User: A phenylalanine in a loop, beside a helical patch of leucines and arginines, marks this site on a STAS domain-containing protein from Streptosporangiaceae.

The target is: MTLRHDSASEPDDATAADVTDAILYADRQLRLTYRPRPGAALIQLIGEVDSTNRPALAETLTRAGHDGDLLLIDLRHLCFVDAGGMRLLAQLCQAGTARVVNVPPYLRRLAELLDLPLCDGAPVVPTAAPIDAPDAG

The starting nanobody, numbered sequentially rather than by an antibody scheme, is: QVQLQESGGGLVQPGGSLRLSCIASGRISDNDLMGWFRQVPGKERTFVSGILWGIGAPYYVNSVKGRFTISRDRAKNTVYLQMNSLKPEDTAVYYCAAVDLYTRDDYWGQGTQVTVSS

This is the structural model for those sequences.
């Protein structure tokens, strides 16, 4: 039992990952985790996005949004994303199906250079929005 | 600390091609974006295309995607921009740049004029 529970409160529970995040997708360079929230799904992108996994990323995000939940896409641990991946994220934002949070500096700079609006920090929430606290992250 | 020297600009007819080159003196970090900006008189300088120096990942603005191709040669410390299907709207001074994506220490060349006119 070498794993520690930063956010978990049980020692020997069968709870997945002790941080309760489900794994939606994983390959050699990218992992997506999932945490449900009222009216939203928090999804972390961890690792690297390029042409080898971009179709799987798109399919996975489409499925996660199938119930009409807003996707909150956490980019804190996204170490690299190619231009196709950036456009995918921008398209989801423009369609109103996703918002991004925790955009790393390198990615913010690339988005500015490409004039690709990432919908981070926008204050607008739906009228009956769920609680907007980012502290679950 | 990095000096950049552009070449390859000139006058070309619409539909024509040009190839820009930029040789860097000094060390380019793997995390730098090497590439090109352009400026039309009276407007601010805008990004055109860049390539991540380490892994070679290219980035293009929408207005040039499919027409311009960026590449680099790490052994020669050089970035290239192949510009095909040129339009009058592409007329500008093109500046080579080394952009540090984590800091604000960008380096710039002196610029090379590209003119697309019949």
């Amino acid at each position: 039992m070498t794993l520690r529970h930063d956010s978990a409160s049980e020692p020997d529970d069968a709870t997945a990952a002790d941080v309760t995040d489900a794994i939606l997708y994983a390959d050699r360079q990218l992992r997506l985790t999932y945490r449900p929230r009222p009216g939203a799904a928090l999804i972390q992108l961890i690792g690297e996005v390029d042409s080898t996994n971009r179709p799987a990323l798109a399919e996975t995000l489409t499925r996660a949004g199938h119930d009409g939940d807003l996707l909150l896409i956490d980019l804190r641990h996204l170490c690299f994303v190619d231009a196709g991946g950036m456009r995918l994220l921008a398209q989801l934002c423009q369609a109103g199906t996703a918002r991004v949070v925790n955009v790393p500096p390198y990615l913010r700079r690339l988005a500015e250079l490409l004039d690709l609006p990432l919908c981070d920090g926008a204050p607008v929430v739906p009228t009956a929005a769920p609680i907007d606290a980012p502290d679950a992250g | 600390q990095v000096q950049l020297q552009e070449s390859g600009g000139g006058l070309v007819q619409p539909g024509g091609s040009l190839r820009l080159s930029c040789i860097a003196s000094g060390r380019i970090s793997d995390n730098d974006l090497m590439g090109w900006f352009r400026q039309v008189p009276g407007k601010e300088r805008t990004f055109v295309s860049g390539i991540l120096w380490g892994i070679g990942a290219p980035y293009y603005v929408n207005s040039v995607k499919g027409r311009f191709t960026i590449s680099r040669d790490r052994a020669k410390n050089t970035v290239y921009l192949q510009m095909n299907s040129l339009k009058p709207e592409d007329t500008a001074v093109y500046y080579c740049a080394a952009v540090d994506l984590y800091t604000r220490d960008d380096y710039w060349g002196q610029g090379t004029q590209v003119t697309v006119s019949s």

How do they meet?

Model: Every structure and binding outcome here is predicted by a model, with nothing measured. The target's phenylalanine, F80, lies against L52, I55 and A57 of the binder's CDR2. Binder Y59 hydrogen-bonds to the backbone of target V81 and touches D82, A83, L110 and L114. Framework F37 and F47 cover target L113, while CDR3 meets Y106, R109 and L110, with binder D106 forming a salt bridge to R109.

User: What does D to Q at position 100 do?

Model: It is predicted to bind much worse. In CDR3, D100 only grazes target R109, and with glutamine no reliable pose emerges. So marginal a contact hardly explains the loss; aspartate may help shape the loop.

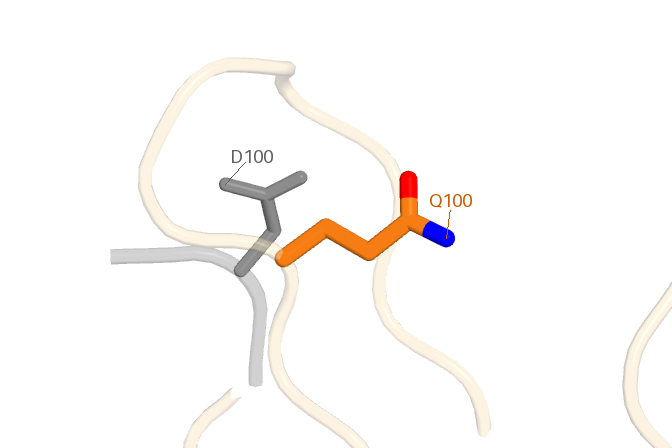
D100Q on the earlier pose, with no target residue near enough to draw; close-ups show old side chains gray, new ones orange and target residues blue. Dashes in these pictures mark polar contacts in a single prediction; the text follows the consensus of the predictions, so the two can differ.

User: And L to G at position 101?

Model: This mutation is predicted to be strongly deleterious. L101 in CDR3 nestles against target Y106, R109 and L110, whereas the glycine variant has no dependable placement. Removing the side chain probably empties a hydrophobic contact.

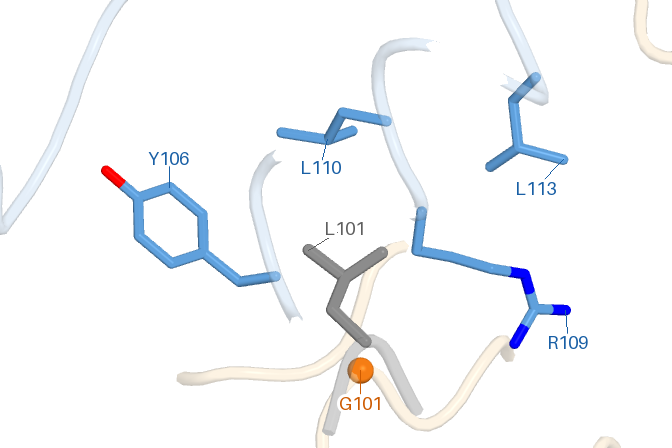
L101G on the earlier pose, beside target Y106, R109, L110 and L113.

User: What about L to I at position 33 with Y to E at position 59?

Model: The pair is predicted to bind far worse. L33 in CDR1 touches target L110, and Y59 bridges the V81 loop and the leucines; with both changed, the binding mode is uncertain. Glutamate plausibly suits neither those leucines nor acidic D82, but this variant cannot separate the two mutations.

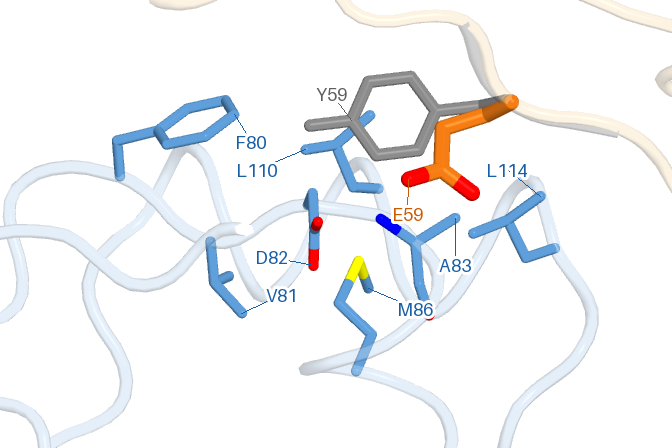
Y59E on the earlier pose, among target F80, V81, D82, A83, M86, L110 and L114.

User: How does L to R at position 101 fare?

Model: It is predicted to be highly deleterious. Leucine's contacts with target Y106, R109 and L110 give way to an unsettled pose. Arginine would bring positive charge beside R109, and, like glycine, it lacks leucine's compact, nonpolar shape.

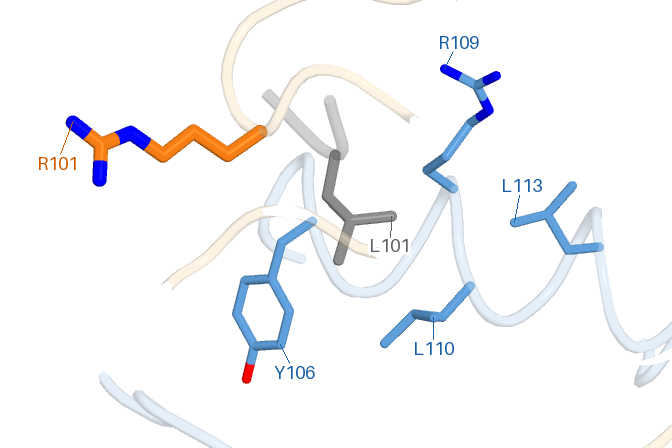
L101R on the earlier pose, near target Y106, R109, L110 and L113.

User: Suppose L to Q at position 101 comes with Y to V at position 102?

Model: That variant is predicted to bind much worse. Both original residues lean on target Y106, and the model cannot place their replacements with confidence. Losing leucine could suffice, given the other variants at 101, though valine's share is unknown.

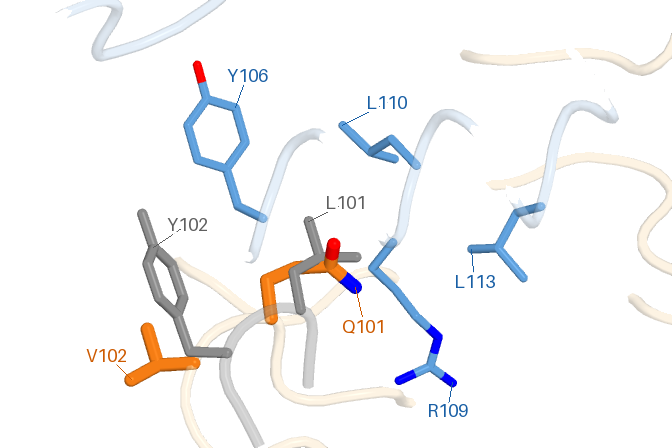
L101Q and Y102V on the earlier pose, by target Y106, R109, L110 and L113.

User: What happens with D to E at position 100?

Model: This is predicted to be severely deleterious. Aspartate's glancing contact with target R109 is replaced by no trustworthy pose at all. Glutamate keeps the charge yet shares glutamine's length, suggesting that aspartate's shorter geometry matters.

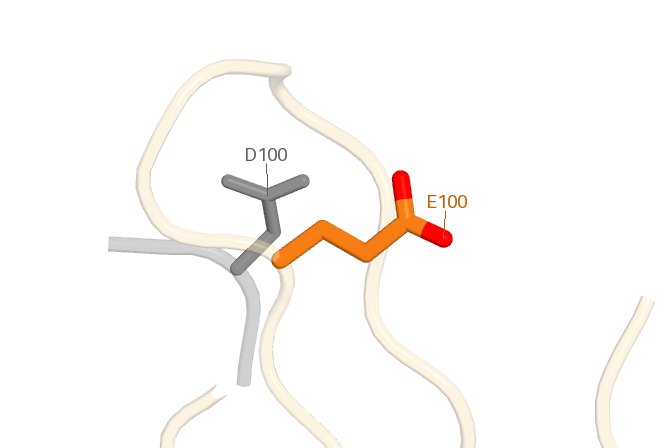
D100E on the earlier pose, with no target residue within drawing range.

User: And D to F at position 32?

Model: The variant is predicted to bind better and becomes the running best. Neither residue at this CDR1 position touches the target consistently, so contacts don't explain the gain. An effect on the binder's own loops is possible.

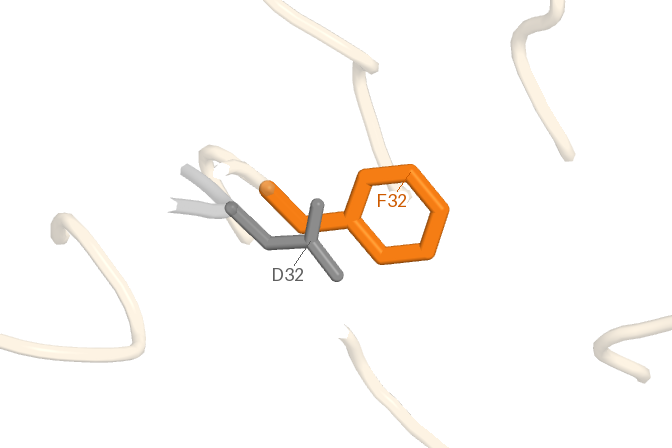
D32F, with no target residue close enough to show.

User: With F32 in place, what about L to M at position 52 and A to S at position 57?

Model: Together they are predicted to be beneficial, and both join the running best. Each position touches target F80 before and after. Flexible methionine and small serine may fit the ring more comfortably, but neither can be credited alone.

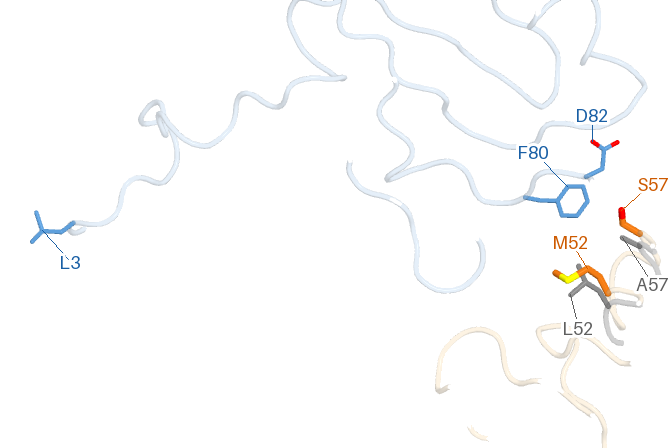
A57S and L52M, with target L3, F80 and D82.

User: What does R to E at position 104 do?

Model: It is predicted to bind far worse. R104 in CDR3 sits near the like-charged target R109, so reversal might seem helpful, but glutamate only brushes that residue. The backbone hydrogen bond from binder Y60 to target R87 also disappears. Nearby target E112 may prefer a positive partner.

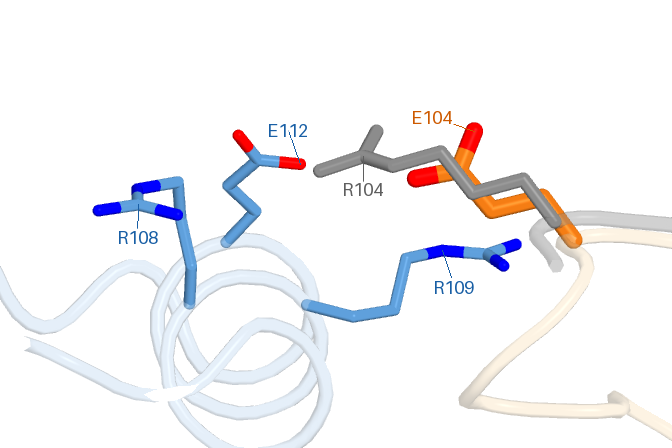
R104E, alongside target R108, R109 and E112.

User: And S to N at position 57?

Model: That mutation is predicted to be strongly deleterious. Asparagine still meets target F80, as serine does, but the pose shifts. The larger side chain may not fit the available space.

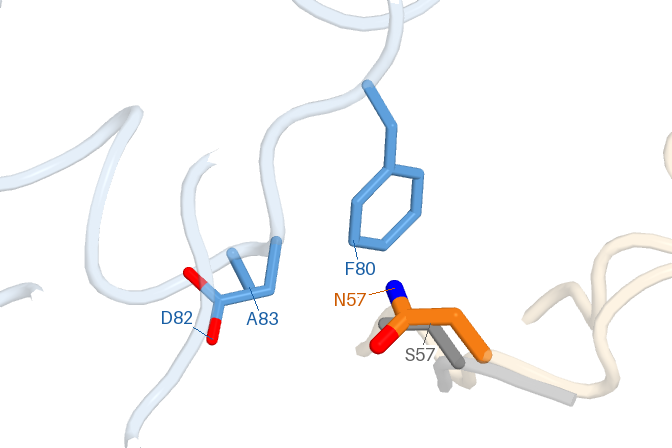
S57N, next to target F80, D82 and A83.

User: How about Y to F at position 102?

Model: It is predicted to bind much worse. Only a hydroxyl is removed, and both rings rest against target Y106, so the contacts leave this drop unexplained.

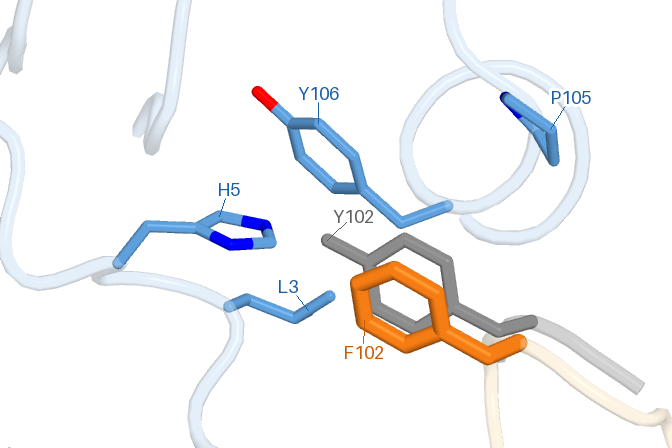
Y102F, with target L3, H5, P105 and Y106.

User: What follows from Y to L at position 59?

Model: On its own, this is predicted to be highly deleterious. In the running best, Y59 bonds to the target's V81 backbone and contacts D82, A83, M86, L110 and L114; leucine yields no convincing pose. Along with the variant containing glutamate, this suggests the position needs tyrosine's combination of broad ring and hydrogen-bond donor.

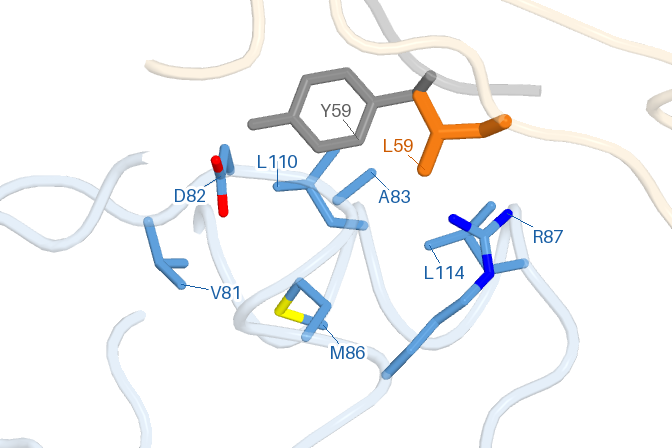
Y59L, amid target V81, D82, A83, M86, R87, L110 and L114.

User: What about S to T at position 57 together with R to E at position 104?

Model: The combination is predicted to bind far worse. Threonine keeps serine's contact with target F80 and adds D82, while residue 104 goes from neighboring R109 to having no lasting contact. Binder L33 loses target L110, and Y59 loses M86. Since the mutation at 104 is already predicted to be deleterious alone, threonine's effect stays unclear.

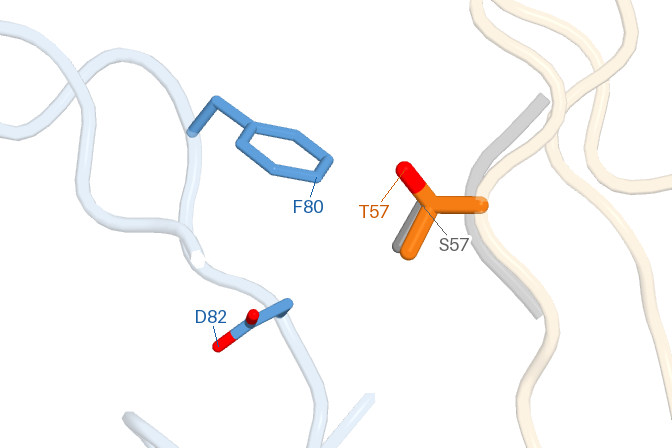
S57T, beside target F80 and D82.

User: And I to S at position 55?

Model: It is predicted to bind worse. Serine still touches target F80 but offers less nonpolar surface than isoleucine, which probably loosens the fit. Elsewhere, binder N62 loses its hydrogen bond to target R87.

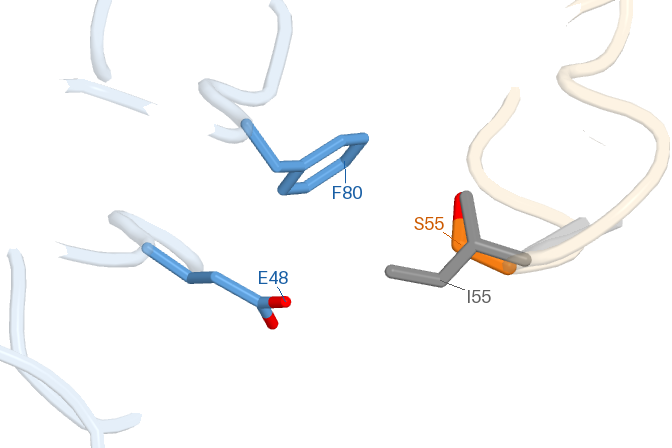
I55S, near target E48 and F80.

User: How does Y to P at position 102 fare?

Model: This mutation is predicted to be beneficial and enters the running best. Proline keeps the contact with target Y106, and binder R104 now lies against R109. Three contacts go: binder L33 with L110, Y59 with M86, and Y60's backbone bond to R87. Proline may hold CDR3 in a favorable shape, which neither aromatic residue would enforce.

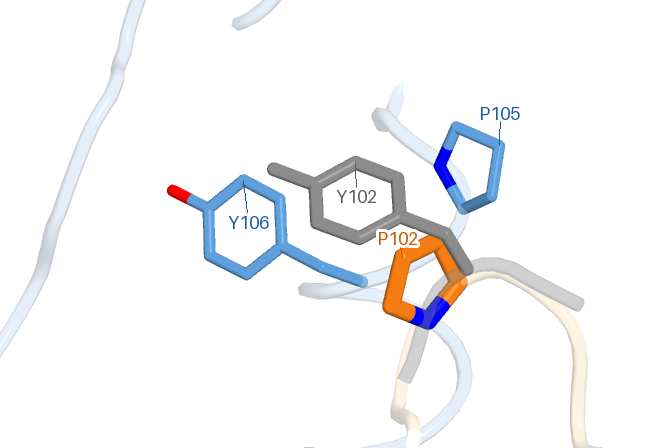
Y102P, with target P105 and Y106.

User: And V to W at position 99?

Model: The variant is predicted to bind much worse. V99 in CDR3 only skims target R109 and L113, and tryptophan leaves the pose unresolved. Its bulk probably crowds the interface or distorts the loop.

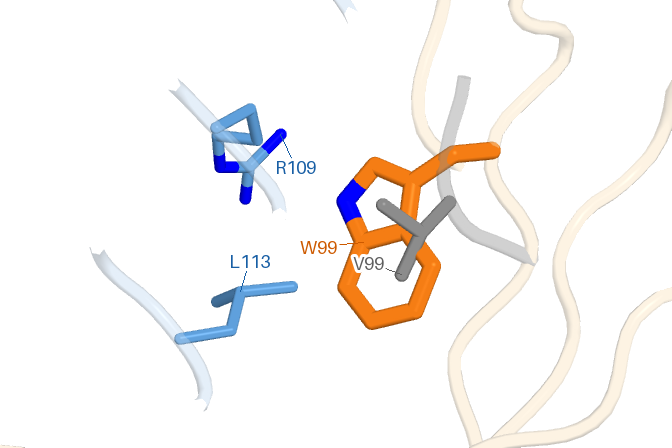
V99W on the earlier pose, by target R109 and L113.

User: Which design is best overall?

Model: The one carrying F32, M52, S57 and P102 is predicted to bind far better than the start, with a confidently modelled interface.

Its sequence is: QVQLQESGGGLVQPGGSLRLSCIASGRISDNFLMGWFRQVPGKERTFVSGIMWGIGSPYYVNSVKGRFTISRDRAKNTVYLQMNSLKPEDTAVYYCAAVDLPTRDDYWGQGTQVTVSS

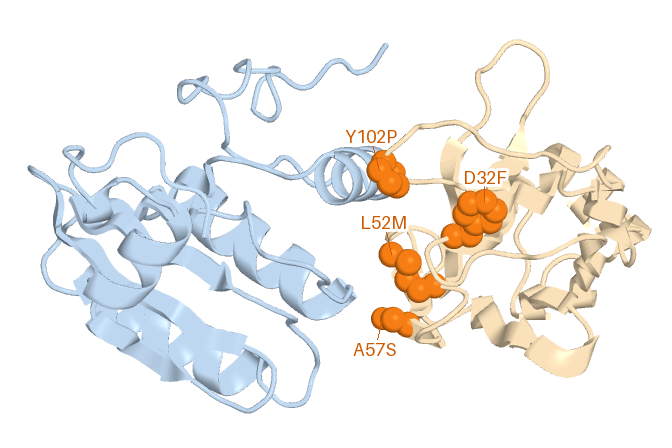
The whole final complex, with the target pale blue, the binder pale orange and side chains that differ from the start as orange spheres.

User: So what does this target want from a binder?

Model: The predictions favor nonpolar cover for its leucines and aromatic rings, edged by polar contacts. On the binder, that means tyrosine at 59 to reach the V81 backbone, L110 and L114, and leucine at 101 against Y106, R109 and L110. Target F80 suits a hydrophobic residue at 55 and a small one at 57, while Y106 suits proline at 102. Binder R104 and D106 form final salt bridges with target E112 and R109, respectively. Framework F37 and F47 cover L113, though neither they nor D106 are varied.

Away from steady contact, the predictions favor phenylalanine at 32 and methionine at 52, the latter tested only with S57. They argue against lengthening D100, putting tryptophan at 99, making 101 polar or tiny, replacing Y59, and introducing serine at 55, asparagine at 57, phenylalanine at 102 or glutamate at 104.